Student: The target is the ribonuclease P protein component from Mesoplasma florum: MKNKKIIKKNFEFQEIISKQEFHRNSAFVIYYSKNDKGYFRYGISVGKKLGNAVTRNKIKRQIRMMIQDQIKILPEFSYDIVIIARNRMMQNSFDQNQKELNKLVVRFLK

The starting design is a 93-residue minibinder: NELEEEYEEIGRLLMRLMLRIFRQGKTLEEAQELVEAFYEKYGLEPVDFEFDPGGGSDDDRLDMYLITMYPIFLYQASDAIEEAAEAAESENQ

Folding the sequences together gives this model.
Amino acid sequence: MKNKKIIKKNFEFQEIISKQEFHRNSAFVIYYSKNDKGYFRYGISVGKKLGNAVTRNKIKRQIRMMIQDQIKILPEFSYDIVIIARNRMMQNSFDQNQKELNKLVVRFLK
Amino acid sequence: NELEEEYEEIGRLLMRLMLRIFRQGKTLEEAQELVEAFYEKYGLEPVDFEFDPGGGSDDDRLDMYLITMYPIFLYQASDAIEEAAEAAESENQ
Repeated sequence: MKNKKIIKKNFEFQEIISKQEFHRNSAFVIYYSKNDKGYFRYGISVGKKLGNAVTRNKIKRQIRMMIQDQIKILPEFSYDIVIIARNRMMQNSFDQNQKELNKLVVRFLK
Repeated sequence: NELEEEYEEIGRLLMRLMLRIFRQGKTLEEAQELVEAFYEKYGLEPVDFEFDPGGGSDDDRLDMYLITMYPIFLYQASDAIEEAAEAAESENQ
């Protein structure tokens, strides 16, 4: 007999992946799907080609600050969000990157 | 083409690995070891990542890790396929 919790968890993961939508611009790629947890979950990815460990840690912290600000203005509280940094974001100021990320996040609502 | 078919097969293998991680009750640390080894085996770029599971439970951390790493594979595969197509066009010109 299969464990019903294990079967449900496998089904839920596959549904999340199959229902993911994505948007991209020069600075970021975002994958997202609605969840039923009642809170946001997010992942931030920085490829090693973007810089050394110090640089990559700084980029992760900047993106964390940006997504936390964006989450505050979303009317719905229940998304899983994956943010992938692209090399071009390195050429932008923090404010420019914040605007680029916002452009992608608001598309959740449209 | 053969590159697209290769990445489709790798994607199926990655999905099977992630479903097995859930079935076997692996910890986040064990899942990270397995997925990182998978990335290395198939020549995928290792990434630094950070995630916030919101609720803070260990189950949410594992879930969000896998939900993060699968689309990273999809992005890398798409990027590699696009780069190969561009290189082929340049050689013909």

What does the site look like?

Tutor: The target offers a helical face bearing F13, I16 and I17, and a sheet bearing V29, Y31, V82 and I84. Binder helices 1 and 3 cover these surfaces, while binder strand 1 pairs with the target's backbone at Y42, I44 and V46. Beside that pairing, binder D48 and E50 meet the target's basic R56, K60 and R64. All structures and effects on binding here come from computation, not experiment.

Student: What happens with M18→V in the binder?

Tutor: It is predicted to destabilize the complex, so the start remains the running best. In helix 1, both methionine and valine touch target F13. The shorter, branched valine may cover the ring less well and suit a helix less, though the contacts don't settle the cause.

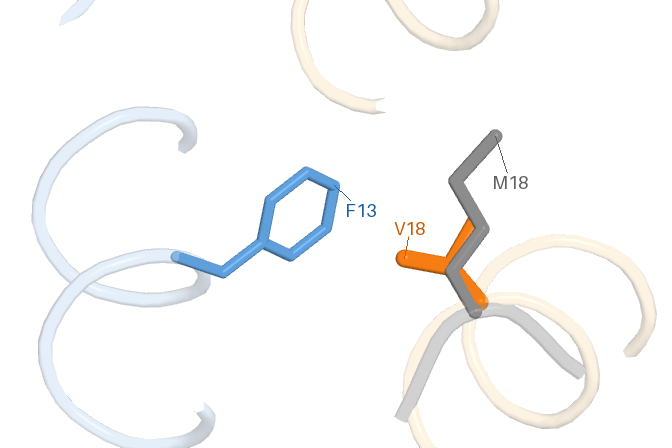
M18→V is shown beside target F13, with the old side chain gray, the new one orange and target residues blue. In every panel, a dashed line is a polar contact in that particular model; the discussion ignores those that don't recur across predictions.

Student: And I67→R?

Tutor: That is predicted to destabilize the complex greatly, and it is dropped. From helix 3, isoleucine rests against target F13 and I16. Arginine keeps I16, loses F13 and brings its positive charge near target R41. Binder M15 and M18 also lose F13, so disrupted hydrophobic packing and charge repulsion probably both contribute.

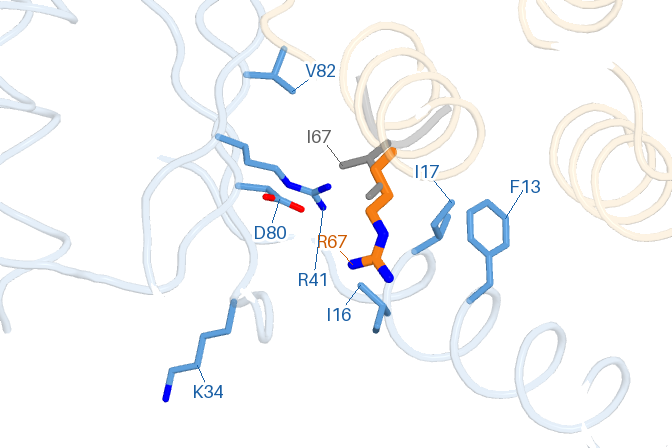
I67→R is shown among target residues including F13, I16, I17 and R41.

Student: What about D52→W, P53→Y and L66→M together?

Tutor: The combination is predicted to destabilize the complex severely and is not kept. Originally, D52 in the binder's strand pairs with target Y42, P53 in the following loop has no lasting contact, and L66 in helix 3 touches target F13. The new design cannot be placed reliably on the target, so its contacts are unknown, and no single mutation can be blamed.

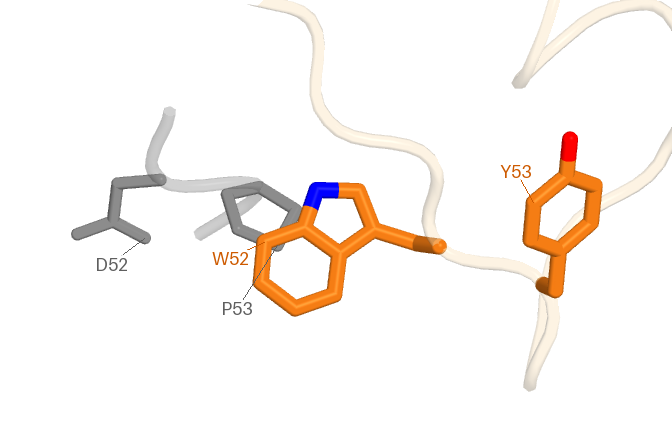
D52→W and P53→Y are shown with the old binder laid onto the new pose.

Student: How does I72→V fare?

Tutor: It is predicted to stabilize the complex and becomes the running best. In helix 3, isoleucine touches target S45 and I84, whereas valine, a carbon smaller, touches only I84. Perhaps the smaller side chain lets the helix settle more comfortably on the sheet while preserving the hydrophobic contact.

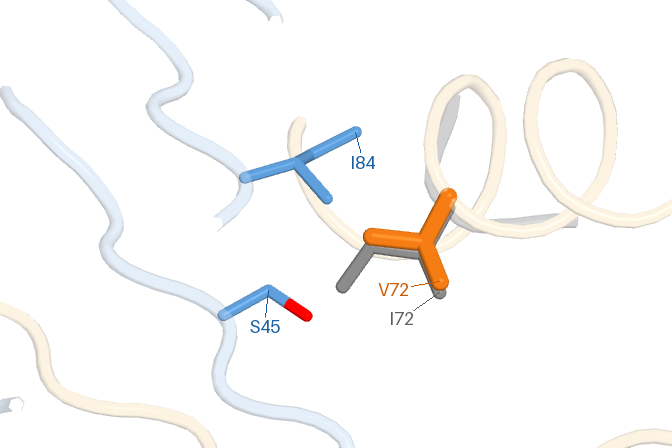
I72→V is shown with target S45 and I84.

Student: With V72 in place, what does F22→L do?

Tutor: Predicted stability is about unchanged, so phenylalanine stays. Either side chain reaches from helix 1 to target K9 and F13, which suggests that this packing does not require an aromatic ring.

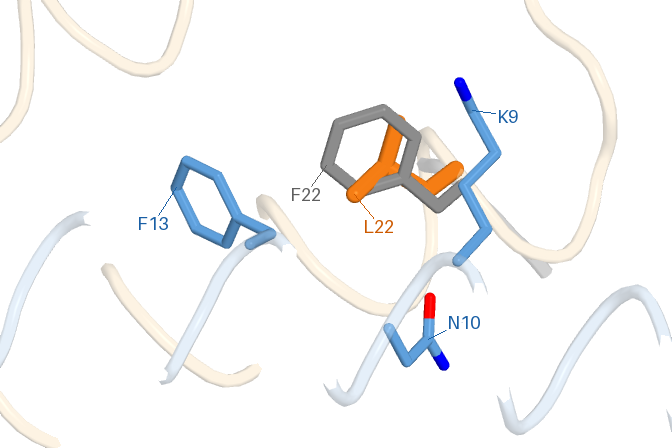
F22→L is shown with target K9, N10 and F13.

Student: What comes of combining F49→I, F51→V and Y75→E?

Tutor: The complex is predicted to be about as stable as before, and none is carried forward. Both phenylalanines in the binder's strand only graze the target. Afterwards, binder I49 meets target S45, while V51 remains marginal. In helix 3, Y75 lies against target V29 and I84 and hydrogen-bonds to R86. Glutamate keeps that packing and trades the R86 bond for one to target Y31, plus a salt bridge to R24. Individual gains and losses could be cancelling.

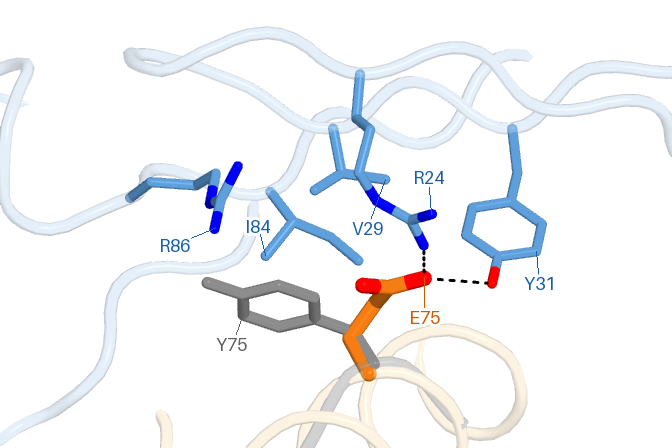
Y75→E is shown with target R24, V29, Y31, I84 and R86.

Student: And D52→G?

Tutor: This mutation is predicted to stabilize the complex slightly, and it joins the running best. Aspartate hydrogen-bonds to target Y42 and Q68 and touches R64. Glycine retains only the backbone pairing with Y42, so the side chain seems dispensable. Binder E50 also regains packing against target R64, which might account for the small gain.

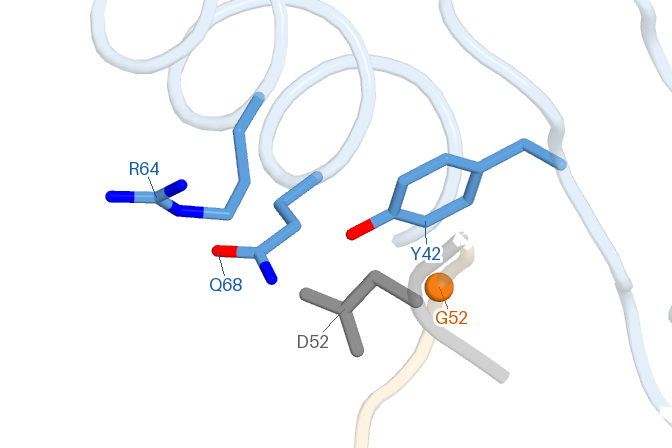
D52→G is shown with target Y42, R64 and Q68.

Student: What does R23→E do?

Tutor: It is predicted to destabilize the complex, leaving the running best as it is. Both side chains touch target I6 from helix 1, so that contact doesn't explain the result. Neighbouring contacts shift, with binder M15 losing target I17 and binder F22 losing target F13, so the helix may sit less well.

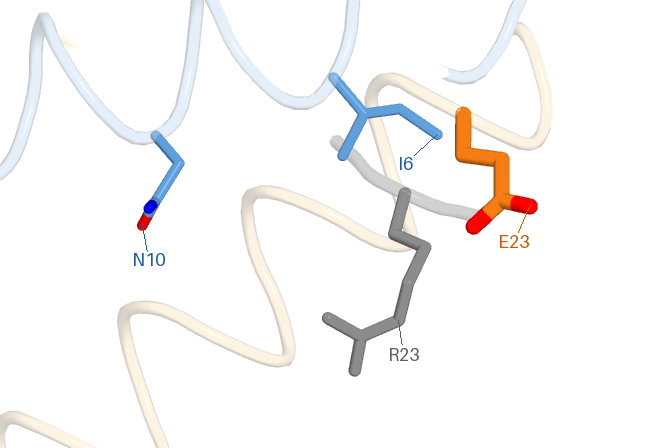
R23→E is shown with target I6 and N10.

Student: How about T68→I?

Tutor: A large destabilization is predicted, and threonine stays. It sits in helix 3 against target V82, but with isoleucine no dependable binding arrangement emerges. The spot may be too tight for a larger side chain, or the hydroxyl may matter. A hydrophobic neighbour does not always call for a more hydrophobic residue.

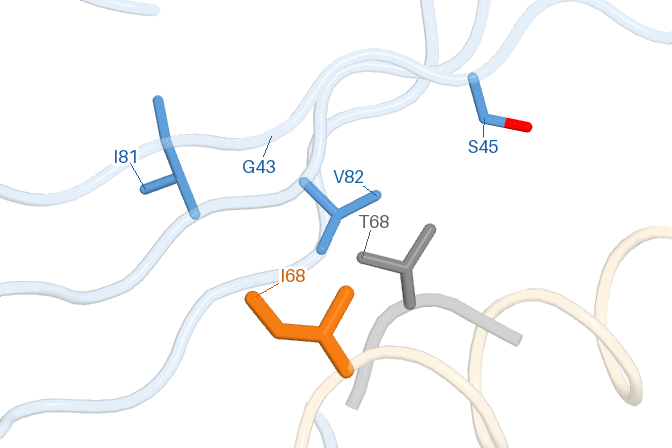
T68→I is shown with target G43, S45, I81 and V82.

Student: And E50→M?

Tutor: It is predicted to destabilize the complex greatly and is discarded. Glutamate, in the binder's strand, pairs its backbone with target I44, touches K60 and forms a salt bridge with R64. The methionine design has no trustworthy placement. Methionine is similarly long but neutral, so losing the charge pair is a plausible cause.

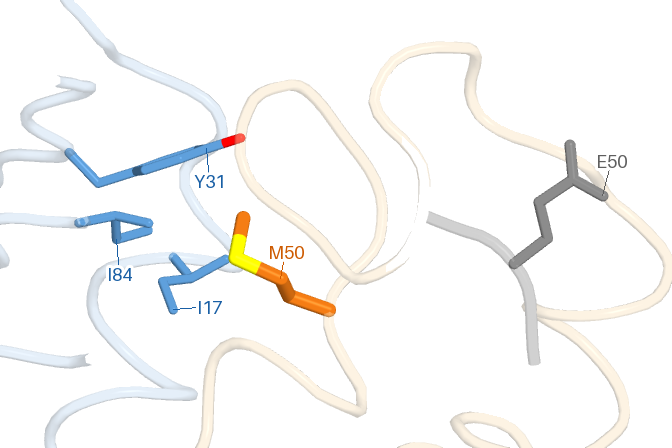
E50→M is shown with target I17, Y31 and I84, the old binder laid onto the new pose.

Student: What about R23→E, G56→L and D63→M in one design?

Tutor: Together they are predicted to stabilize the complex slightly, and all three enter the running best. Binder E23 only brushes target I6 and N10. In the loop, L56 reaches target Y39, where glycine has no steady partner. In helix 3, M63 gives up aspartate's salt bridges to target K9 and R41 and lies against K9, E12, F13 and I16. Since R23→E alone is unfavorable, the added packing probably supplies the gain, but the effects of L56 and M63 cannot be separated.

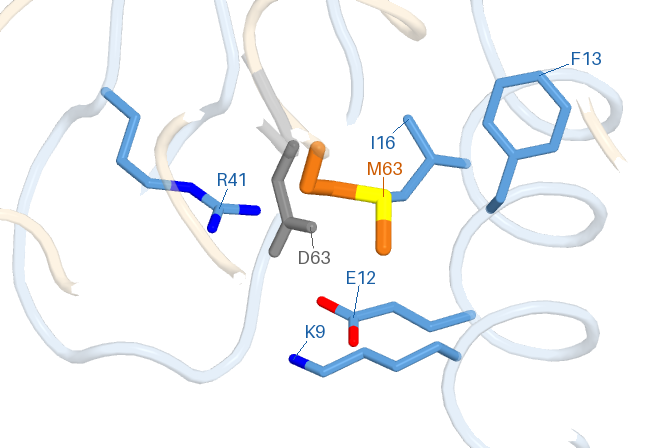
D63→M is shown with target K9, E12, F13, I16 and R41.

Student: What happens with L74→R?

Tutor: The prediction is essentially neutral, so leucine stays. It rests on target Y31 from helix 3, while arginine only skims I17, Q20 and Y31. The leucine contact appears to contribute little in this design.

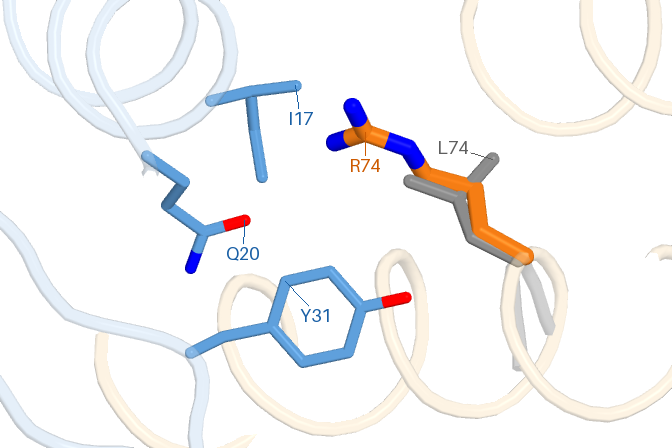
L74→R is shown with target I17, Q20 and Y31.

Student: How does E50→L fare?

Tutor: It is predicted to destabilize the complex severely, and glutamate is retained. The running best pairs this residue with target I44 and R64, whereas the leucine design cannot be positioned with confidence. Both hydrophobic replacements fare alike, strengthening the inference that the charge facing R64 matters.

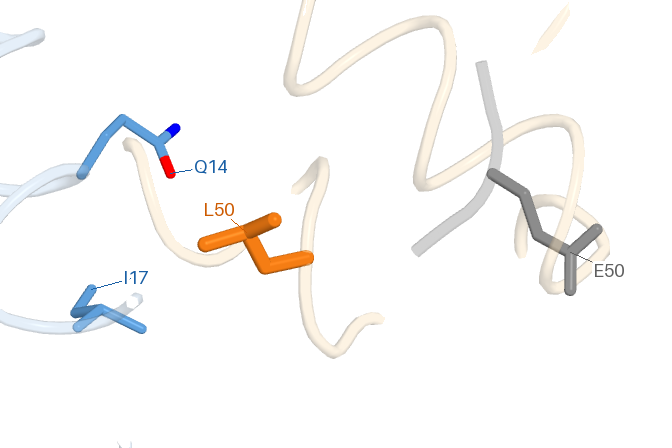
E50→L is shown with target Q14 and I17, the old binder laid onto the new pose.

Student: And F22→M?

Tutor: Little change in stability is predicted, and the running best stands. Phenylalanine here touches target K9, N10 and F13, and methionine keeps N10 and F13. As with leucine, a sizeable hydrophobic side chain seems sufficient.

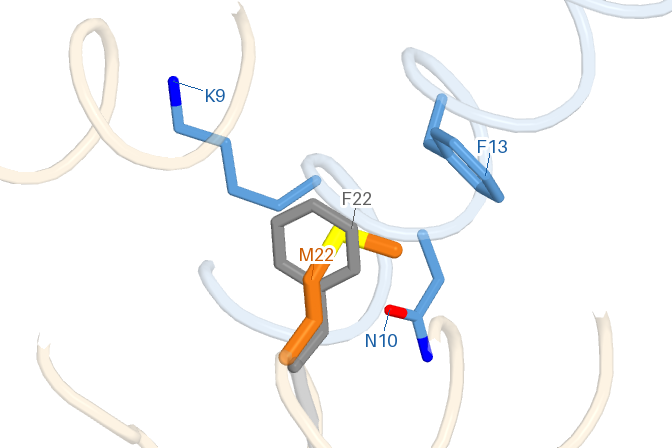
F22→M is shown with target K9, N10 and F13.

Student: What do P71→A, L74→R and D79→E do together?

Tutor: They are predicted to leave stability about the same and are not adopted. All lie in helix 3. Alanine preserves proline's contacts with target Y31 and V82. Arginine keeps leucine's contact with Y31 and hydrogen-bonds to target Q20 and the backbone of I17. Binder E79 forms salt bridges with target R24 and R86, where the shorter aspartate makes no steady contact.

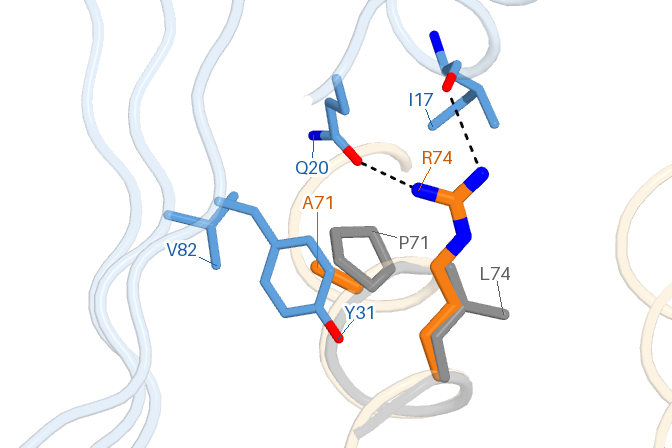
P71→A and L74→R are shown with target I17, Q20, Y31 and V82.

Student: And P71→A by itself?

Tutor: Alone, it is predicted to destabilize the complex greatly, so proline stays. Alanine loses target Y31 and V82 and instead touches the target's own F22. Contacts also change along the binder's strand and helix 1, suggesting a shifted fit. In the previous design, L74→R, D79→E or both apparently compensate for losing proline.

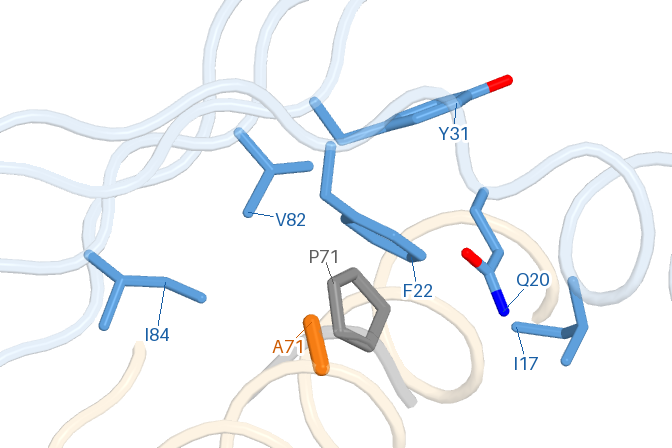
P71→A is shown among target residues including F22, Y31 and V82.

Student: Which design is best overall?

Tutor: The one carrying R23→E, D52→G, G56→L, D63→M and I72→V. It is predicted to form a far more stable complex than the start, and its interface is modelled with confidence.

Its sequence is: NELEEEYEEIGRLLMRLMLRIFEQGKTLEEAQELVEAFYEKYGLEPVDFEFGPGGLSDDDRLMMYLITMYPVFLYQASDAIEEAAEAAESENQ

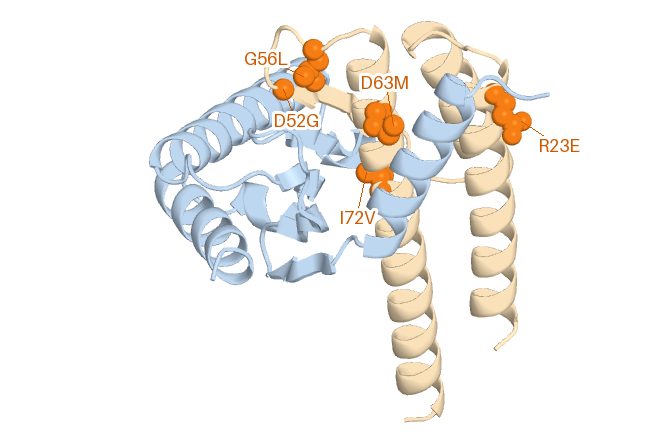
The whole final complex is shown with the target pale blue, the binder pale orange and side chains that differ from the start as orange spheres.

Student: So what does this target want from a binder?

Tutor: The predictions favor a strand paired with target Y42, I44 and V46, with acidic side chains facing the basic residues alongside. Binder E50 opposite target R64 has the strongest support. Binder D48 bridges to target R56 and K60 but is never varied, and glycine suffices at binder position 52.

They also favor hydrophobic cover over target F13, I16 and I17, notably from binder M18 and I67, with phenylalanine, leucine or methionine at 22. Binder L56 and M63 add packing, though they are supported only as part of a combination. Against the target's sheet, compact side chains do best: binder T68, P71 and V72.

On the binder, the predictions argue against a hydrophobic replacement at 50, arginine at 67, isoleucine at 68 and valine at 18, and against making R23→E or P71→A alone.